Substitution notes: a minibinder for the PTS system glucose-specific EIICBA component of Corynebacterium

The most distinctive residue of this site is a histidine, the one that carries phosphate in this family of sugar transporters. It sits among nonpolar strand residues, with charged and glycine-rich loops nearby.

Target sequence: MSSKVQAPLAGAVIPMSEVKDEVFASGMVGAGVAVVPEATGTHTVVAPLDGTLQQVLPHAFIVLHESGAGVLVHVGIDTVELEGKGFEVHKAKGEAVRAGEPVVTIDAAAVSAAGYDLTCPVVAMQGTLGEVTSATQVNAGDTLYEVSA

Starting binder, 76 residues: RNFAKILRYIEFIFEFLKSVPPKSEEERELAEEALELAEKIIEKFESGEINEEELEKLADEFFKPYFELKELIKNR

Predicted complex (target, then binder):
Amino acid sequence: MSSKVQAPLAGAVIPMSEVKDEVFASGMVGAGVAVVPEATGTHTVVAPLDGTLQQVLPHAFIVLHESGAGVLVHVGIDTVELEGKGFEVHKAKGEAVRAGEPVVTIDAAAVSAAGYDLTCPVVAMQGTLGEVTSATQVNAGDTLYEVSA
Amino acid sequence: RNFAKILRYIEFIFEFLKSVPPKSEEERELAEEALELAEKIIEKFESGEINEEELEKLADEFFKPYFELKELIKNR
Repeated sequence: MSSKVQAPLAGAVIPMSEVKDEVFASGMVGAGVAVVPEATGTHTVVAPLDGTLQQVLPHAFIVLHESGAGVLVHVGIDTVELEGKGFEVHKAKGEAVRAGEPVVTIDAAAVSAAGYDLTCPVVAMQGTLGEVTSATQVNAGDTLYEVSA
Repeated sequence: RNFAKILRYIEFIFEFLKSVPPKSEEERELAEEALELAEKIIEKFESGEINEEELEKLADEFFKPYFELKELIKNR
């Protein structure tokens, strides 16, 4: 049984291997794709699938689906260094979510102006990737890939 | 240089592994091994009493059972 992992925000789709961070690019955390949003305005980052939020930080969150699949959304690269500056968190650890519910909002203009890469890896930490989108551009809610536990 | 970054991902993996029950004895053993190593790495980093070479060695030791576990789950 597979679940669709939806884009958590709009942007260009790049393979995980092209993320400019060797931990993500090597597949060390898991397989997936990344979404590169516009470096302007603010972006609300939504849950990519139904589940429970196993971790929520300003710059990253993990959704555990009832199947056992786990998806990490990391908002920007090295953005933990901002210590929450430029982010607004809308959910708490342990909260149930449905795909499309807001989790965090990033001030993309401010974070980009501070010199940070806005690339957002969407990583299957647990589970096997099935079909991966051929789209090079997505909106929030568009399917990125399928995952099965 | 990449230690703080690697540690943060180990912390995410540690929290995730604690929440996903294994479906076999082999999975349980690999998960327990990975969890013990992750906990040790986190504790040593938080104490500030570890050098980078030791952290790299421990991280490599952690990722071995972790990747073996992922392979078992993939092949279920």

In this numbering the histidine is His74 of the target. Ile62, Leu64 and Leu72 lie on nearby strands, Asp21, Asp78 and Lys93 in loops, and Gly27 to Gly30 form another loop. The binder has three helices. Structures and outcomes alike are computed, not measured: every effect below rests on how a structure prediction model scored the interface. Each candidate was compared with the running best, which at first was the starting binder. The model did not place that binder convincingly, so its contacts are unknown.

1. The first candidate carried S19A, on helix 1 of the binder. What Ser19 touched could not be said, for want of a reliable starting model. The predicted affinity flag for S19A was up, and it became the running best. Ala19 now rested against Gln54 of the target. A small nonpolar side chain probably suits this spot, though without a trustworthy "before" the reason stays open.

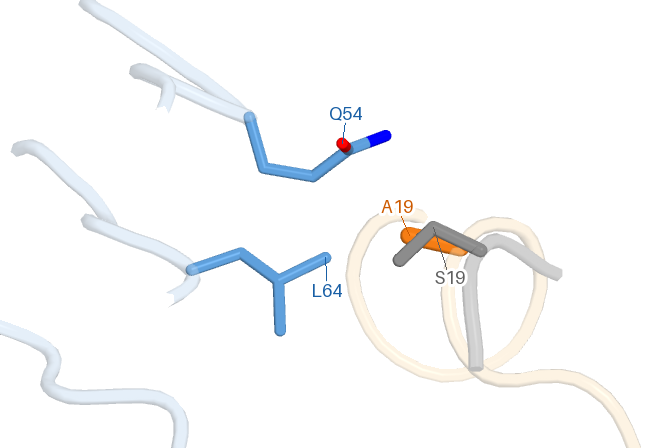
S19A on the binder, with the old side chain in gray, the new one in orange and target residues Gln54 and Leu64 in blue. These views use one predicted model apiece and draw its polar contacts as dashes; the description keeps to bonds found in a majority of the models.

2. A19G changed the same helix 1 position, where Ala19 lay against the target's Gln54. With glycine there, the binder was predicted to bind about as well as before, and Ala19 stayed in the running best. Gly19 made only marginal contact with Gln54 and Leu64, while the binder's Asn2 gained a hydrogen bond to Glu22 of the target. That new bond may have offset the lost methyl group.

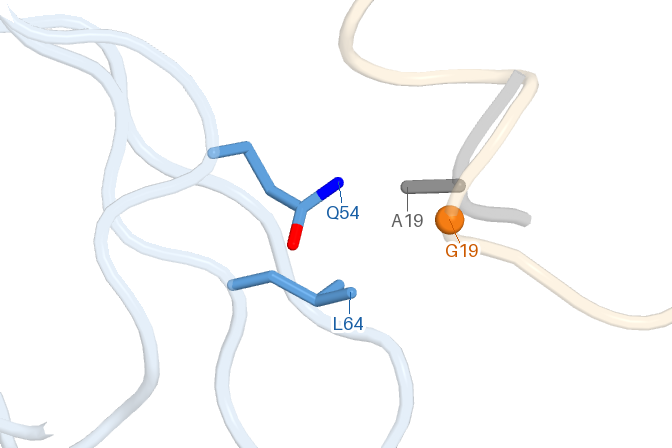
A19G on the binder, near target residues Gln54 and Leu64.

3. E15A removed an acidic side chain from helix 1. Glu15 had formed a salt bridge with Lys93 of the target. The substitution left the binder's predicted hold on the target looser than in the running best, and it was not kept. Ala15 only grazed Gln55. The likely reason is charge: alanine cannot pair with a lysine.

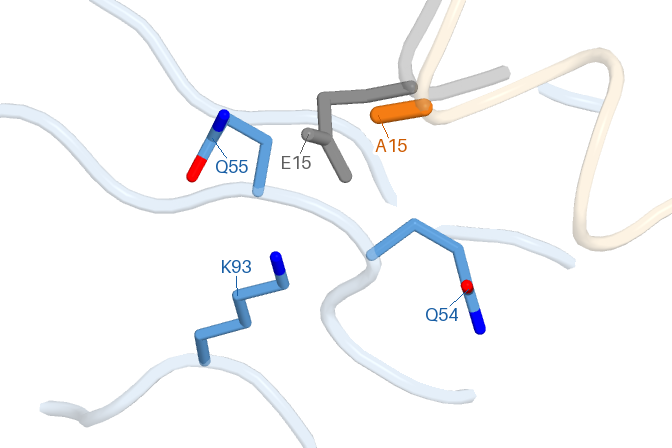
E15A on the binder, near target residues Gln54, Gln55 and Lys93.

4. K70R swapped one basic residue for another on helix 3. Lys70 had hydrogen-bonded to the backbone of the target's Val29. The predicted affinity flag was up, and K70R joined the running best. Arg70 bonded instead to the backbone of Gly27 and Met28. Elsewhere on the binder, Ile13 now packed on Met125, Val20 on Leu64, and Tyr66 hydrogen-bonded to the backbone of Val29. Arginine can form more hydrogen bonds than lysine, which may have helped it grip this loop.

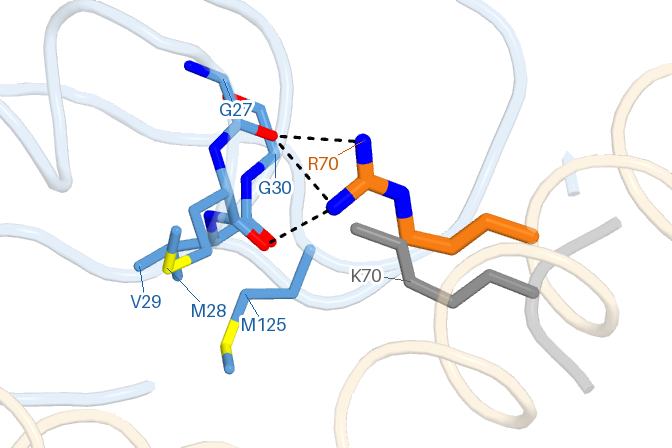
K70R on the binder, near target residues Gly27, Met28, Val29, Gly30 and Met125.

5. I13T placed a smaller, more polar side chain on helix 1, where Ile13 had packed on the target's Met125. The binder was predicted to end up binding far worse, and Ile13 was retained. The model no longer gave a reliable placement, so Thr13 has no contacts to report. Lost nonpolar surface is the probable cause.

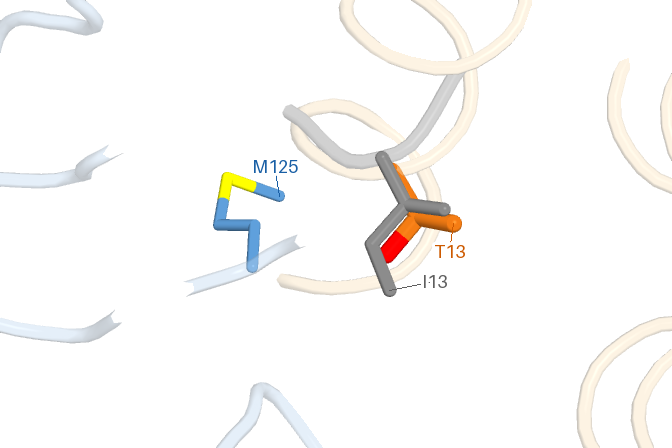
I13T on the binder, near target residue Met125.

6. K5L/F16H/F63Y combined two substitutions on helix 1 with one on helix 3. Lys5 had formed salt bridges with Asp21 and Asp78 of the target, Phe16 had packed on Leu64, Gly70, Met125 and Gln126, and Phe63 had covered Met28. Together they left the predicted hold much looser, and none was carried forward. Leu5 hardly reached the two aspartates. His16 kept to Met125 and Gln126 and hydrogen-bonded to Gln54 and Gln126, and Tyr63 stayed on Met28. Ala19 and Val20 lost their contacts with Gln54 and Leu64. The lost charge pairing at position 5 may have contributed, but the three effects cannot be separated.

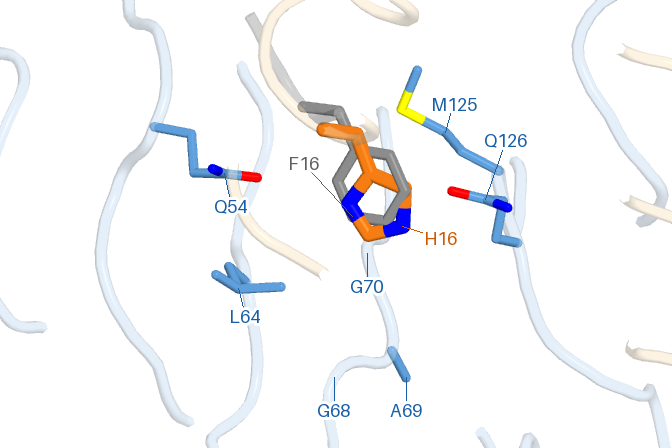
F16H on the binder, near target residues Gln54, Leu64, Gly68, Ala69, Gly70, Met125 and Gln126.

7. L7A/F12L/K40Q touched helix 1 twice and helix 2 once. Phe12 had packed on the target's Gln55, Leu57, Ala60, Ile62 and Leu72; Leu7 and Lys40 had no steady contact with it. The predicted affinity flag was up, and all three substitutions entered the running best. Leu12 kept Ala60, Ile62 and Leu72, while Ala7 and Gln40 remained without steady contacts. Ile13 gained Val29, Glu15 gained Gln55 and Phe16 gained Ile62, whereas Tyr9 lost Val29 and Val20 lost Leu64. Leucine evidently still offered a nonpolar surface, but no single substitution can claim the gain.

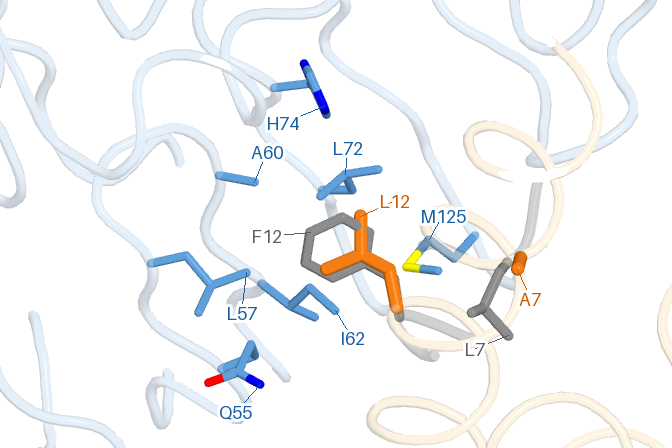
L7A and F12L on the binder, near target residues Gln55, Leu57, Ala60, Ile62, Leu72, His74 and Met125.

8. F16S/F67Y/I73L altered one residue on helix 1 and two on helix 3. Phe16 had packed on the target's Ile62, Gly70, Met125 and Gln126, Phe67 on Met28, and Ile73 on Gln126. The resulting binder was predicted to bind far worse, and the running best stood. Ser16 kept Met125 and hydrogen-bonded to Gln126, while Tyr67 and Leu73 made only slight contact with their old partners. Val20 gained Gln126, but Leu12, Ile13 and Glu15 lost Ala60, Val29 and Gln55 respectively. The loss of a large aromatic at position 16 is a plausible contributor, not an isolated one.

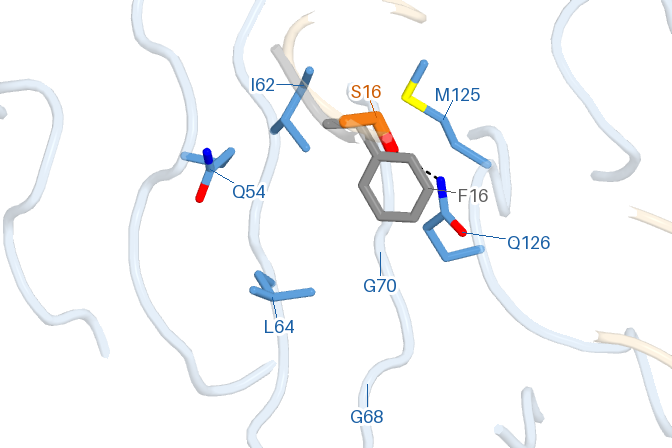
F16S on the binder, near target residues Gln54, Ile62, Leu64, Gly68, Gly70, Met125 and Gln126.

9. L12Q/I13E/F67Y put polar or charged groups at two helix 1 positions and a hydroxyl on helix 3. Leu12 had packed on the target's Ala60, Ile62 and Leu72, Ile13 on Val29 and Met125, and Phe67 on Met28. The predicted hold became much looser, and the candidate was dropped. No dependable placement remained from which to read new contacts. Polarity and charge amid nonpolar target residues probably hurt, although the shares are unknown.

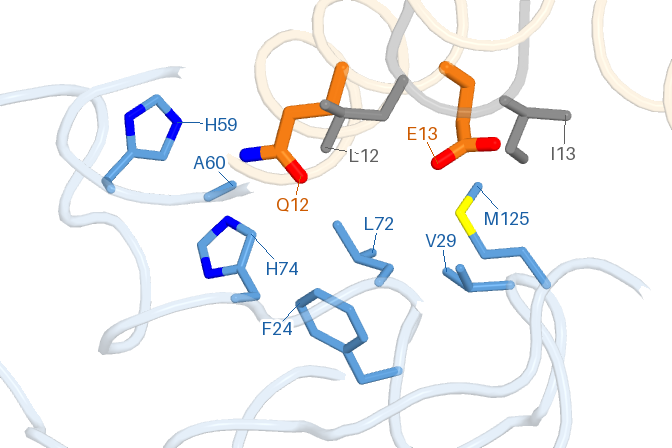
L12Q and I13E on the binder, near target residues Phe24, Val29, His59, Ala60, Leu72, His74 and Met125.

10. I13T was tried again, now in the updated running best, where Ile13 touched both Val29 and Met125 of the target. The predicted affinity flag was sharply down, and Ile13 stayed. Thr13 made only faint contact with Met125. Tyr9 gained Val29 but lost its hydrogen bond to and packing on Asp21, and Leu12 lost Ala60. As before, threonine probably offers too little nonpolar surface.

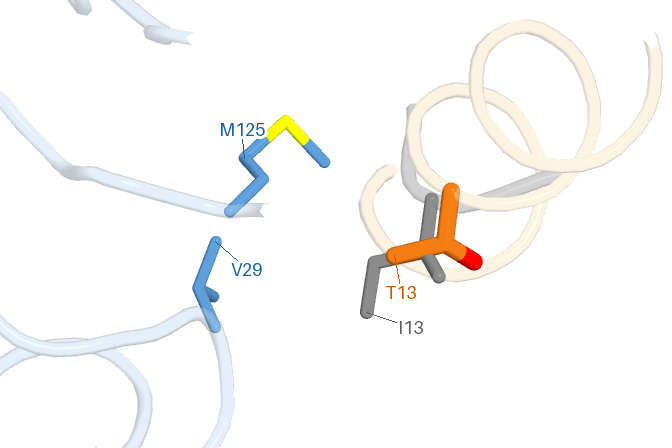
I13T in the updated binder, near target residues Val29 and Met125.

11. R8H changed a helix 1 residue that had no steady contact with the target. The binder was predicted to bind about as well as before, so Arg8 remained. His8 hydrogen-bonded to His59 and His74 of the target and packed on His59 and Val80, while Leu12 lost Ala60. The new polar contacts may have been balanced by that nonpolar loss.

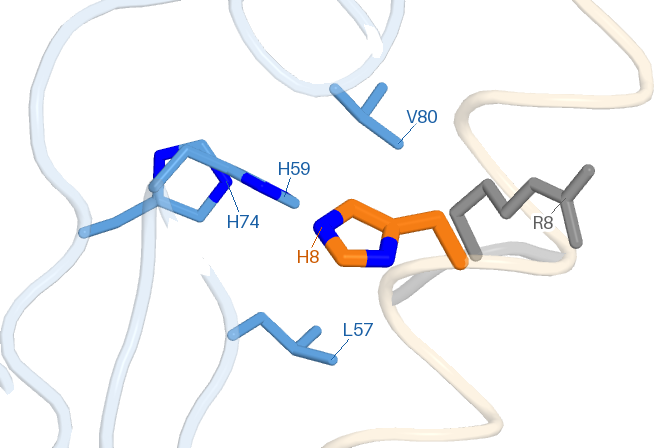
R8H on the binder, near target residues Leu57, His59, His74 and Val80.

12. I42R placed a charged side chain on helix 2, where Ile42 had no steady contact with the target. The predicted hold was left as it was, and the running best did not change. Arg42 had no steady contact either, which fits a position away from the interface.

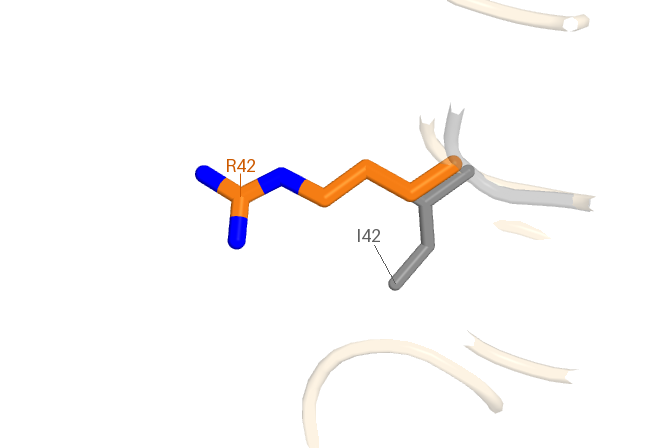
I42R on helix 2 of the binder, with no target residue close enough to be drawn.

13. R70V replaced the helix 3 arginine that hydrogen-bonded to the backbone of the target's Gly27 and Met28. The predicted affinity flag was strongly down, and Arg70 was kept. Val70 had no steady contact with the target, and Ile13 lost Val29. Valine's side chain cannot hydrogen-bond, which probably explains much of the drop.

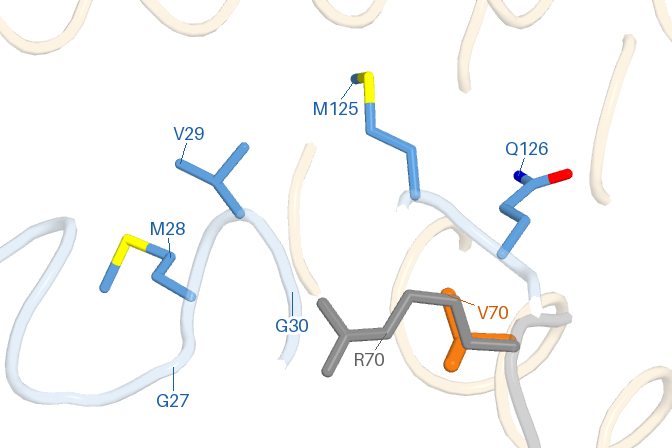
R70V on the binder, near target residues Gly27, Met28, Val29, Gly30, Met125 and Gln126.

14. I13T/A19G/K64E joined two helix 1 substitutions to one on helix 3. Ile13 had packed on the target's Val29 and Met125 and Ala19 on Gln54; Lys64 had no steady contact. The binder was predicted to bind far worse, and nothing was carried forward. The model offered no reliable placement, so no new contacts can be described. I13T alone had already given a large predicted loss, so it may account for much of this one; K64E was never tested alone.

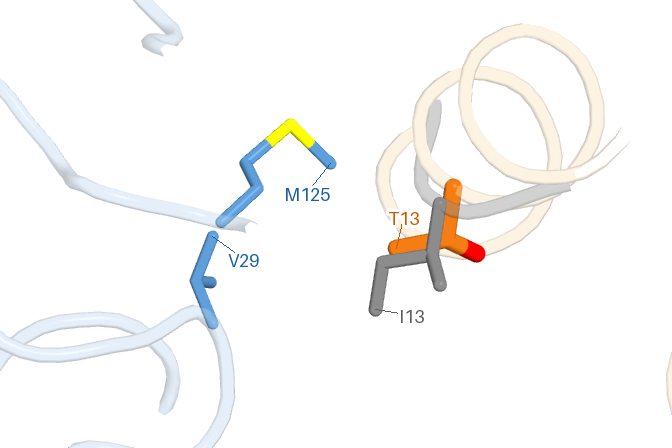
I13T, from the combined candidate, near target residues Val29 and Met125.

15. F63W exchanged one aromatic for a larger one on helix 3, where Phe63 packed on the target's Met28. The predicted hold was as it was, and Phe63 stayed in the running best. Trp63 covered Val23 as well as Met28. Both side chains are aromatic and nonpolar, which probably explains the tolerance.

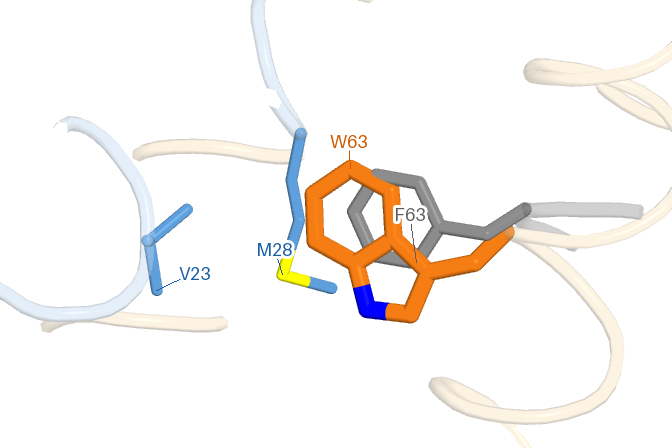
F63W on the binder, near target residues Val23 and Met28.

16. F63L put a smaller, non-aromatic side chain at the same position, again starting from Phe63 on the target's Met28. The predicted affinity flag was down, and the substitution was not adopted. Leu63 still packed on Met28, but Ile13 lost Val29 and Met125, and Tyr66 lost its hydrogen bond to the backbone of Val29. Leucine's smaller surface may hold this region less firmly.

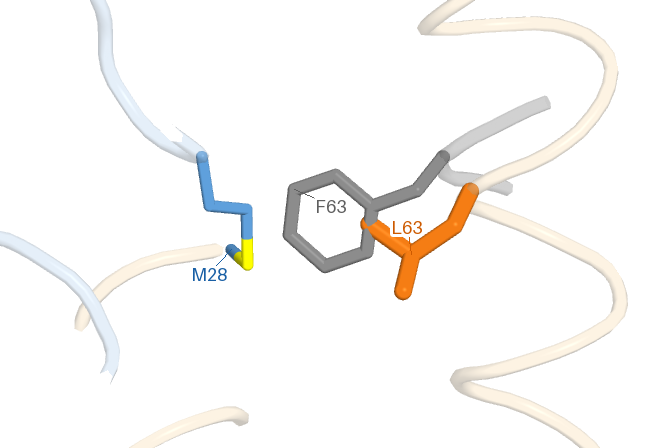
F63L on the binder, near target residue Met28.

The overall best was therefore the candidate from paragraph 7, carrying L7A/F12L/S19A/K40Q/K70R relative to the start. It was predicted to bind far better than the starting binder, with a confidently modelled interface.

Final binder: RNFAKIARYIELIFEFLKAVPPKSEEERELAEEALELAEQIIEKFESGEINEEELEKLADEFFKPYFELRELIKNR

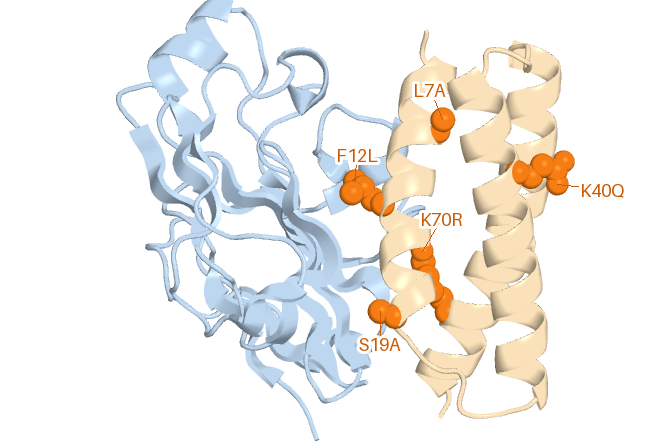
The whole final complex, with the target in pale blue, the binder in pale orange and the side chains that differ from the start as orange spheres.

What this target wants from a binder

The predictions favor a nonpolar helix 1 face with charged residues beside it. Position 13 needs isoleucine or something similarly nonpolar against Val29 and Met125; threonine failed there twice on its own. Position 12 appears to want a nonpolar side chain against Ala60, Ile62 and Leu72, and position 16 a large aromatic over Ile62, Gly70, Met125 and Gln126, though both were tested only in combinations. Position 19 should stay small: alanine and glycine were predicted to be about equal.

Charge matters at the edges. Glutamate at 15 pairs with Lys93, and its loss alone was predicted to hurt. Lysine at 5 faces Asp21 and Asp78 and looks worth keeping, though it was never tested alone. On helix 3, position 70 favors arginine over lysine for the backbone of Gly27 and Met28, and valine should be avoided. Position 63 takes phenylalanine or tryptophan against Met28, with leucine predicted to be worse. Tyr66, which hydrogen-bonds to the backbone of Val29 and Met125, was never varied, so its importance is only suggested by its contacts. Positions 8 and 42 tolerated the single changes tried, and offer room to adjust other properties.